A phenylalanine in a loop near the target's N-terminus marks one end of this binding site. From there the surface runs along a helix bearing an arginine and several nonpolar side chains to a proline-containing loop and neighboring strands. The target is a transcriptional regulator AbiEi antitoxin N-terminal domain-containing protein from Sphingomonadaceae.

Its sequence, possibly a single domain, is: MPCGGFLPLTAQRLAAALVQNPLGDEVRHVQTKLLPQDLGVIEQTTPEGFALRTSTAERAALELLHLAPKIFGLVEAGLIMESMTLIRPKLMQSLLEQCASIKARRLFLYLAERADLPVIRHLDLDRIDLGVGDRSLVPNGRYVAKYQLLLPKELVDPG

The starting design, a 65-residue minibinder, is: MSRPERALRRFIEKLLEEARAKIRKIERAIERRDPDGNSEERARLLAAYRFREEVYEEILEELDA

Here is the predicted structure of the unmutated complex.
Amino acid sequence: MPCGGFLPLTAQRLAAALVQNPLGDEVRHVQTKLLPQDLGVIEQTTPEGFALRTSTAERAALELLHLAPKIFGLVEAGLIMESMTLIRPKLMQSLLEQCASIKARRLFLYLAERADLPVIRHLDLDRIDLGVGDRSLVPNGRYVAKYQLLLPKELVDPG
Amino acid sequence: MSRPERALRRFIEKLLEEARAKIRKIERAIERRDPDGNSEERARLLAAYRFREEVYEEILEELDA
């Protein structure tokens, strides 16, 4: 079933690291208006005893997809998503309902469906606002009608 | 290794290099006993960058496996 190149916990840690401020300040996430400040955030303690605030897999997935395609590549994000098999449904549902980005919500649902992640079977899609209108994320992309997205062919065509 | 795996690997390598550069800068500031330094904040930042360094190194090892 898993076809990604990462262990699930490694994929989770990678996504969290990619969305954090590179200066190490755990309170400076890229977009404070994207998601509620404390939802999907945990505290980790370094070996030296310092606390770091870190996004959980659920939050990090939305934060990463929000950065795509401008800051982070869509195909690379899809690769990470393929290994996100430990996403917790209740937390993911809350984050999806409260996420300010229609693009990130649609991308998460599409990529989770494409990867057949366990979480997709436990989400209540009727409660997740997907907005209206097409979102073109790449020029000359492939259209995904269910989520009204234009995506790179690598994420739509069978592999 | 597929093309997207190679692109992701290069991105992680760049992040690892940047983390290592920050670590060296902070370590030099500690060695000089910089009087403007907030020593607790420097220690916290050093620990944070070392944590990230370890994550990036582990991911690169996994990509090589």
């Amino acid at each position: 079933m898993p076809c990604g190149g990462f262990l699930p916990l490694t994929a989770q840690r990678l996504a969290a690291a990619l969305v954090q401020n590179p200066l190490g300040d755990e309170v400076r996430h890229v977009q404070t208006k994207l998601l509620p400040q404390d939802l999907g955030v945990i505290e980790q303690t370094t070996p030296e005893g310092f606390a770091l605030r870190t996004s959980t897999a659920e939050r990090a997935a939305l934060e990463l997809l929000h950065l795509a395609p401008k800051i982070f590549g869509l195909v690379e994000a899809g690769l990470i998503m393929e290994s996100m098999t430990l996403i917790r449904p209740k937390l993911m549902q809350s984050l999806l309902e409260q996420c300010a980005s229609i693009k990130a919500r649609r991308l998460f649902l599409y990529l989770a469906e494409r990867a057949d992640l366990p979480v997709i079977r436990h989400l209540d899609l009727d409660r997740i606002d997907l907005g209206v209108g097409d979102r073109s994320l790449v020029p000359n992309g492939r259209y995904v009608a269910k989520y009204q997205l234009l995506l790179p062919k690598e994420l739509v065509d069978p592999g | 290794m597929s093309r997207p795996e190679r692109a992701l690997r290069r991105f992680i390598e760049k992040l690892l290099e940047e983390a290592r550069a920050k670590i060296r800068k902070i370590e030099r500031a500690i060695e000089r006993r910089d009087p403007d330094g907030n020593s607790e904040e420097r220690a916290r930042l050093l620990a944070a960058y070392r944590f990230r360094e370890e994550v990036y190194e582990e991911i690169l090892e996994e990509l090589d496996a």

None of these binders has been made or assayed, so every structure and outcome is a prediction.

Two binder helices form the interface. Helix 1 sets L8 among target F6, F72, E76 and I80. Helix 2 stretches from target F50, past A17 and R13, to F6. Each variant is built on, and compared with, the best design so far, called the current lead.

The first variant, E5Q+A7H+A48V+R52Q, ranks better than the start. Binder H7 adds a hydrogen bond to target E76 that an alanine side chain cannot offer, while Q5 only grazes target L79. Binder V48 turns from target L52 to Q20 and P22, which the long arginine previously covered, and the backbone hydrogen bond from position 52 moves from target N21 to A17. No swap can be credited alone, and all four carry forward.

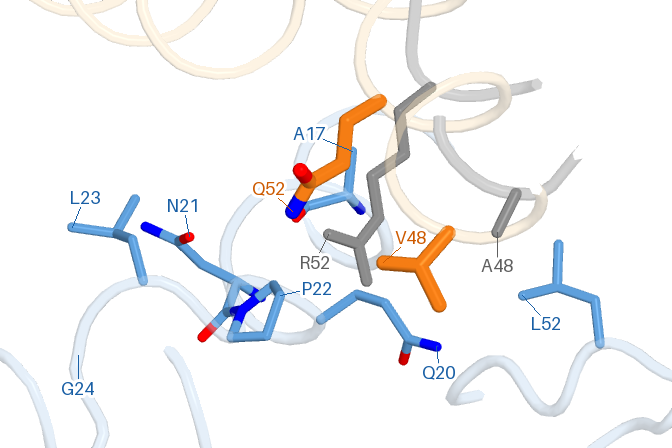
R52Q and A48V near target A17, Q20 and P22, with old side chains gray, new ones orange and target residues blue. Throughout, dashed lines are the polar contacts of just the one model drawn; the text counts only contacts that most of the models share.

F11Y+A47E+Y56A is predicted to be very harmful. The variant cannot be placed reliably on the target, so only the old contacts offer clues. In the current lead, binder F11 rests on target F72, and Y56 covers target L14, A17 and L18 while hydrogen-bonding to the A17 backbone. Alanine would probably leave that nonpolar patch bare, though the two more polar replacements may contribute.

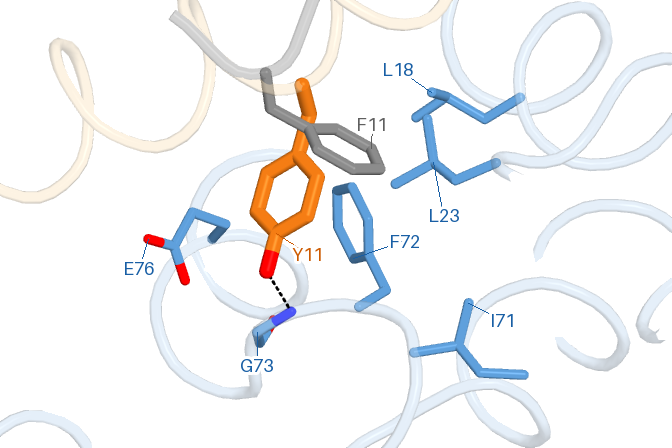
F11Y beside target L18, I71 and F72.

L15K+F51I+V55I+E62D ranks worse. Binder F51 spans target A16, A17, L52 and T54, whereas isoleucine meets only T46. The shorter D62 hydrogen-bonds to target T10 but gives up F6 and the L7 backbone. Binder I55 loses target L14, while K15 settles against target L18. Reduced reach along helix 2 may explain the setback.

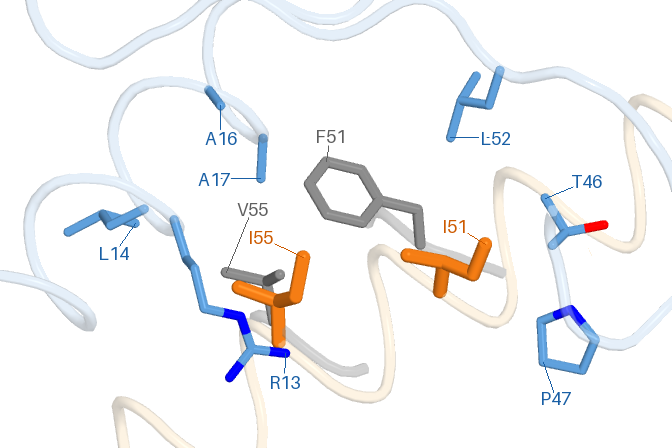
F51I and V55I with target R13, A17, T46 and L52.

The pair Y49F+I59A is predicted to be helpful. Without its hydroxyl, the ring at binder 49 touches target L23 as well as P22, a suitably nonpolar setting. Binder A59 keeps target L14 but releases F6 and T10, and binder I12 now reaches L14 too. A small residue at 59 may let the helices settle more comfortably. Both swaps join the current lead.

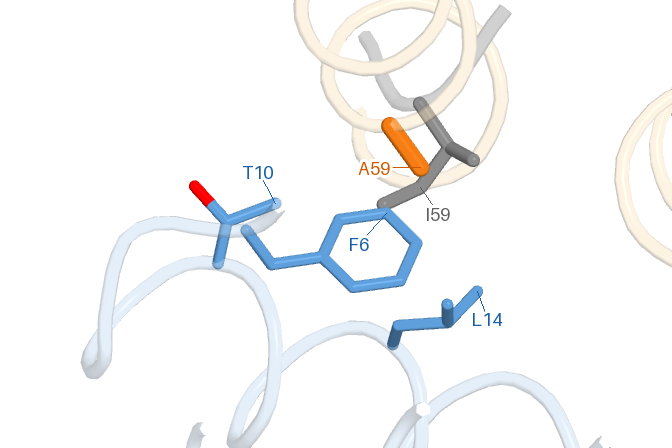
I59A facing target F6, T10 and L14.

With E54Y+Y56M+E62Y, the design ranks far worse. Binder 54 forfeits its salt bridge to target R13, and M56 retains only target A17 from the tyrosine's broad footprint. Binder Y62 meets target A11 in place of hydrogen bonds to L7 and T10. The binder shifts on the target, plausibly because several anchors disappear together.

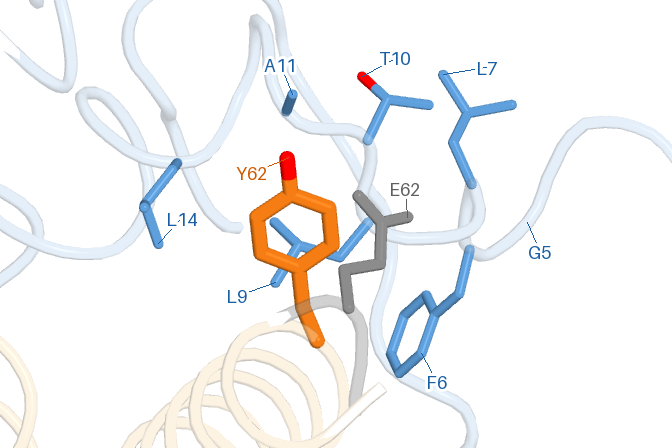
E62Y near target F6, L7, T10 and A11.

L8A+L63I is predicted to be harmless, ranking about level with the current lead. Binder A8 keeps target F6 but no longer reaches E76 or I80, while I63 touches target L7 in addition to F6. Losses and gains may cancel, or position 8 may simply be forgiving. Neither swap is kept.

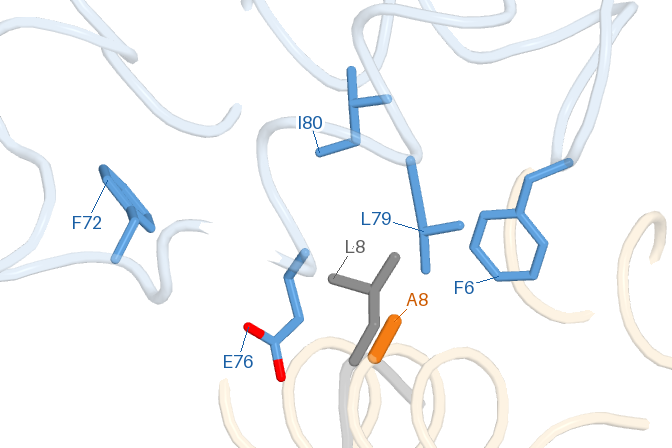
L8A among target F6, E76 and I80.

L8F+L15R+L45H+E54D also leaves the ranking essentially unchanged. The larger binder F8 extends to target L7, L14 and L79, and R15 leans on target L18. Meanwhile, H45 lets go of target P22 and L23, and the shorter D54 drops the salt bridge to target R13. Wider nonpolar coverage brings no net benefit in this combination, and the current lead stands.

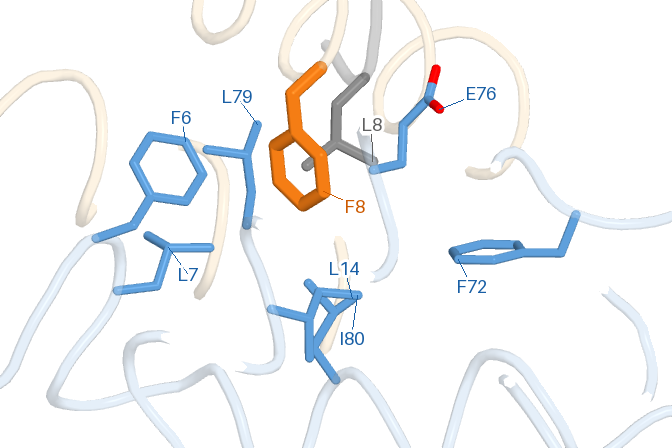
L8F with target F6, L7, L14, L79 and I80.

L8R+L15V+E40F+A59Y ranks far worse. No dependable arrangement of the complex emerges, so its new contacts are unknown. Arginine brings charge to a position where leucine nestles against target F6 and I80, alongside E76. Tyrosine needs much more room than the binder's A59 against target L14. Buried charge and crowding are both plausible, but neither is isolated.

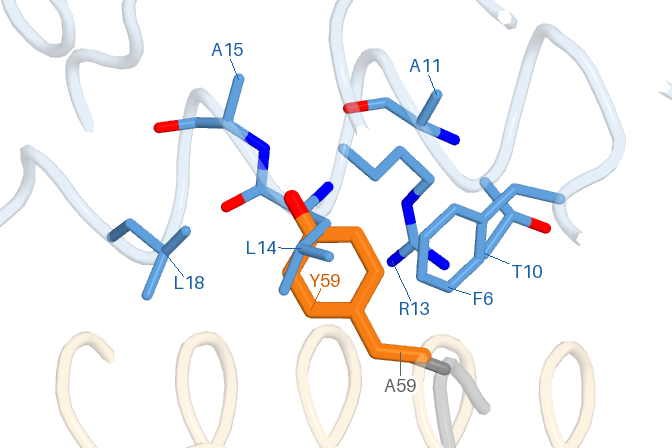
A59Y, overlaid on the current lead's pose, near target F6, T10 and L14.

The prediction for Y56D+E62F is strongly harmful. Binder D56 forms a salt bridge with target R13 but abandons L14, A17 and L18. Binder F62 finds target F6 while losing the hydrogen bonds to L7 and T10, and the whole binder moves. A new charge pair appears to be poor compensation for the tyrosine's packing and the lost hydrogen bonds.

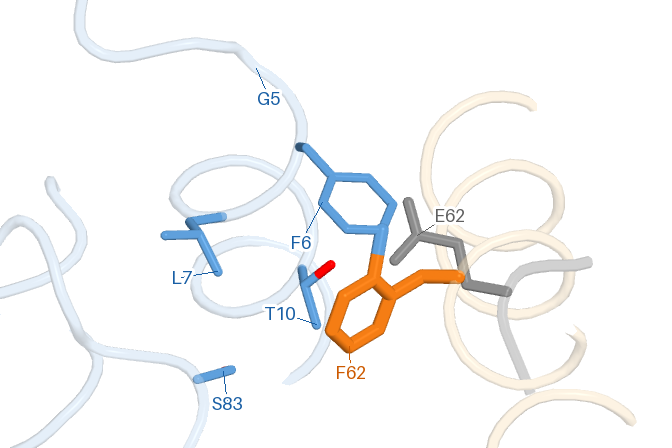
E62F beside target F6, L7 and T10.

A47T+E54W+E58W ranks worse than the current lead. Both tryptophans lie against target R13, but they replace glutamates that formed salt bridges with it. Binder T47 moves from target T46 to F50, and the bridge from binder R50 to target E48 also goes. The result suggests that R13 prefers at least one acidic partner to a pair of aromatic rings.

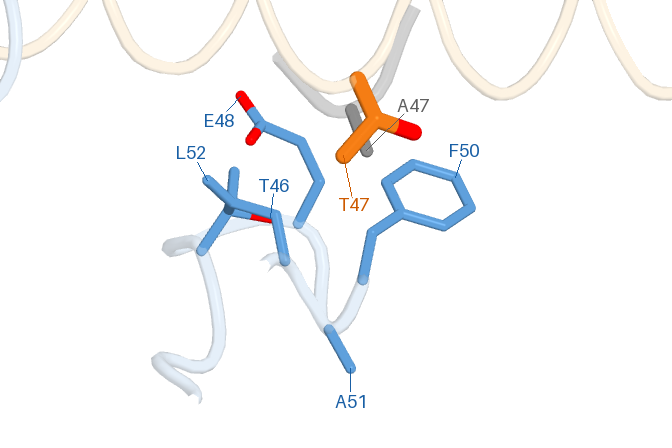
A47T near target T46, E48 and F50.

F51M+Q52F+E62Y ranks better. Binder F52 exchanges backbone hydrogen bonds for packing against target A17, Q20, N21 and V27, where the helix gives way to a loop. Binder Y62 likewise trades its hydrogen bonds for contact with target G5 and F6, while M51 keeps only target L52. Broad rings seem to suit the first two sites. E62Y also appeared in a far worse variant, so its companion swaps evidently matter. All three enter the current lead.

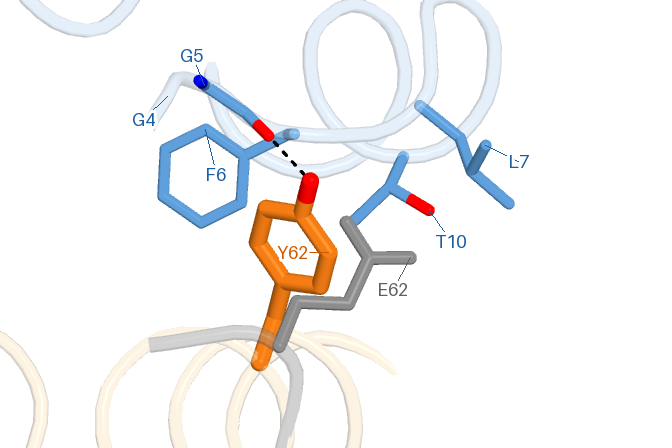
E62Y alongside target G5, F6, L7 and T10.

L15E+F52I+V55P+Y56F is predicted to do great harm. Binder I52 touches target Q20 and P22 but loses A17, N21 and V27. Binder F56 still covers target L14 and A17, yet lacks the hydroxyl for a hydrogen bond to N21, and E15 leaves target L23. Proline at 55 cannot donate a helical backbone hydrogen bond and may distort helix 2, which would fit the binder's altered placement.

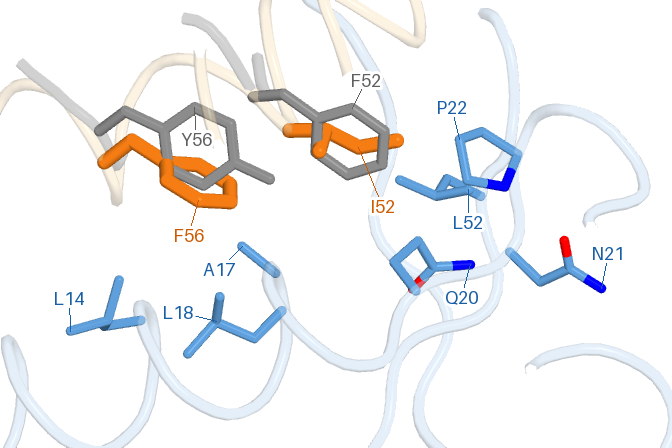
Y56F and F52I with target L14, A17, Q20 and N21.

The double reversion F52Q+Y62E ranks worse. Binder Q52 again hydrogen-bonds to the backbone of target A17, and E62 to target L7 and T10. However, the binder shifts, and helix 1 loses contacts with target F72, L18 and L23. Because M51 stays in place, this comparison supports the two rings as a pair, without separating their contributions.

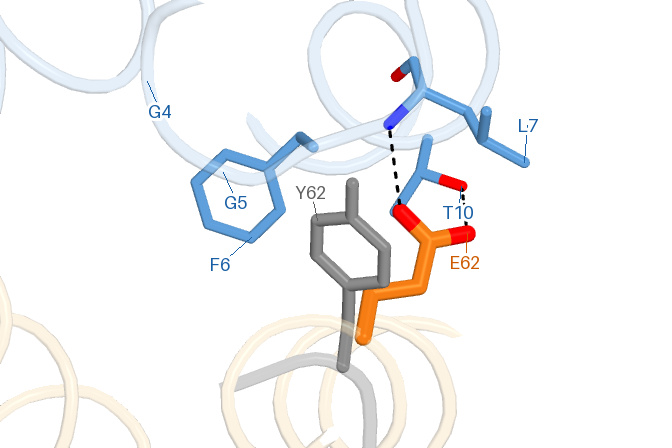
Y62E near target G5, F6, L7 and T10.

Q5E+K22E+M51Y+Y62E is predicted to be harmful. Binder Y51 gains a hydrogen bond to target Q44, and E62 recovers its bonds to target L7 and T10 while losing G5. Binder positions 5 and 22 have little contact before or after, and packing on target G24 and E26 slips elsewhere. Extra hydrogen bonds again fail to improve the design, with the missing ring at 62 one possible cause.

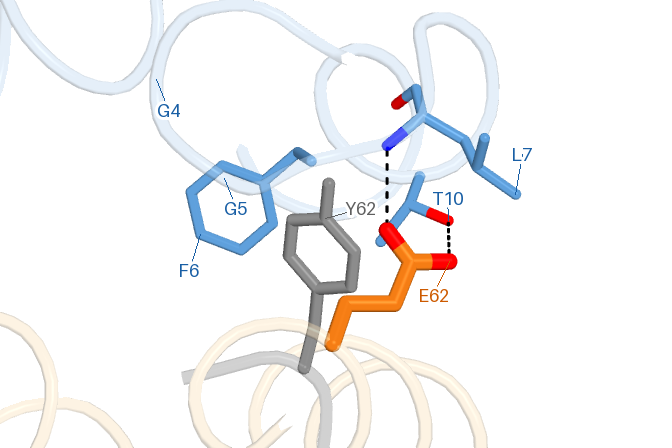
Y62E with target G4, G5, F6, L7 and T10.

A43K+M51I comes out as harmless, with no clear change in rank. Lysine at binder 43 rests on target F50 just as alanine does, and position 51 switches from target L52 to T46. This strand-facing part of the binder appears to accept different side chains. The current lead is retained.

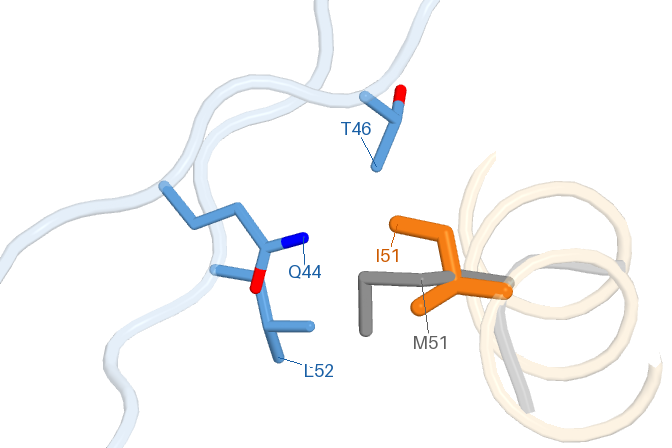
M51I facing target Q44, T46 and L52.

F52Q+E58M+L63F+A65V ranks far worse. Binder Q52 replaces the ring's broad packing with a backbone hydrogen bond to target A17. Binder M58 still touches target T10 and R13, but without glutamate's hydrogen bond and salt bridge. Binder F63 stays on target F6, and V65 makes no lasting contact. The losses at 52 and 58 are the likeliest explanation, along with looser packing by helix 1.

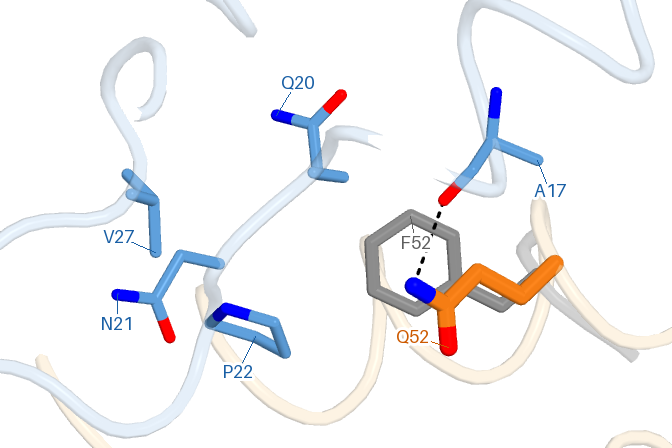
F52Q beside target A17, Q20, N21 and V27.

L15K+E17R+F52Q is predicted to be harmful. Binder K15 moves from target L23 to L18, while binder position 17 stays off the interface. Binder Q52 hydrogen-bonds to target Q20 but gives up the packing that extends to V27. This fits a preference for phenylalanine at 52, although other swaps again accompany the change.

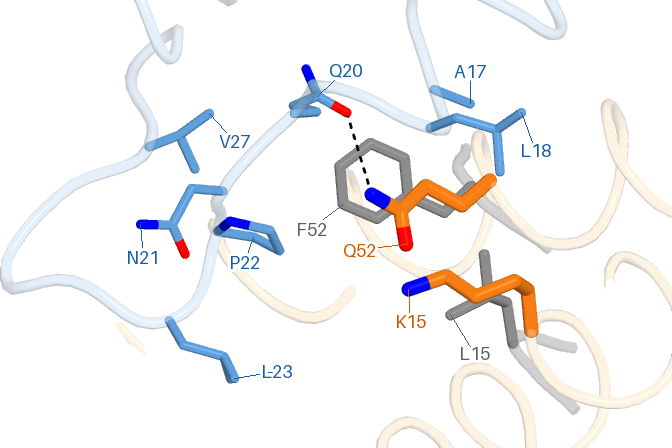
F52Q and L15K near target L18, Q20, L23 and V27.

The best design overall carries E5Q+A7H+A48V+Y49F+F51M+R52F+I59A+E62Y relative to the start. It ranks far better than the starting design, and its interface is predicted with confidence.

Its sequence is: MSRPQRHLRRFIEKLLEEARAKIRKIERAIERRDPDGNSEERARLLAVFRMFEEVYEEALEYLDA

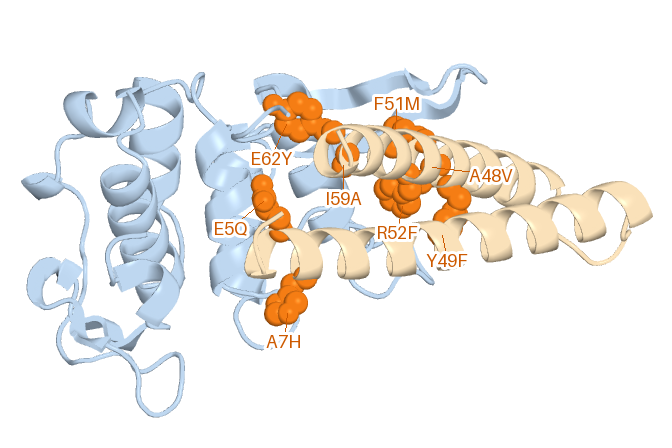
The whole final complex, with the target pale blue, the binder pale orange and side chains that differ from the start as orange spheres.

Against this target, the predictions favor a row of aromatic side chains on binder helix 2. F49 lies along target D25, E26 and V27, F52 covers the target's helix-to-loop junction, and Y62 meets target G5 and F6. Binder Y56 combines packing on target L14 and A17 with a hydrogen bond to N21. Every variant replacing it ranks far worse, though none changes it alone. Between the rings, the favored design places glutamates at binder 54 and 58 beside target R13, and compact nonpolar residues at 55 and 59 against target L14.

On helix 1, the favored arrangement has H7 hydrogen-bonding to target E76, with nonpolar L8, F11, I12 and L15 covering target F6, F72, L14, L18 and L23. Binder positions 8, 43 and 51 show some latitude in size or shape. The predictions argue against combinations that put charge at 8 or 56, proline at 55 or a bulky ring at 59. They also disfavor removing the acid at 58, or trading the rings at 52 and 62 for polar side chains, even when those add hydrogen bonds.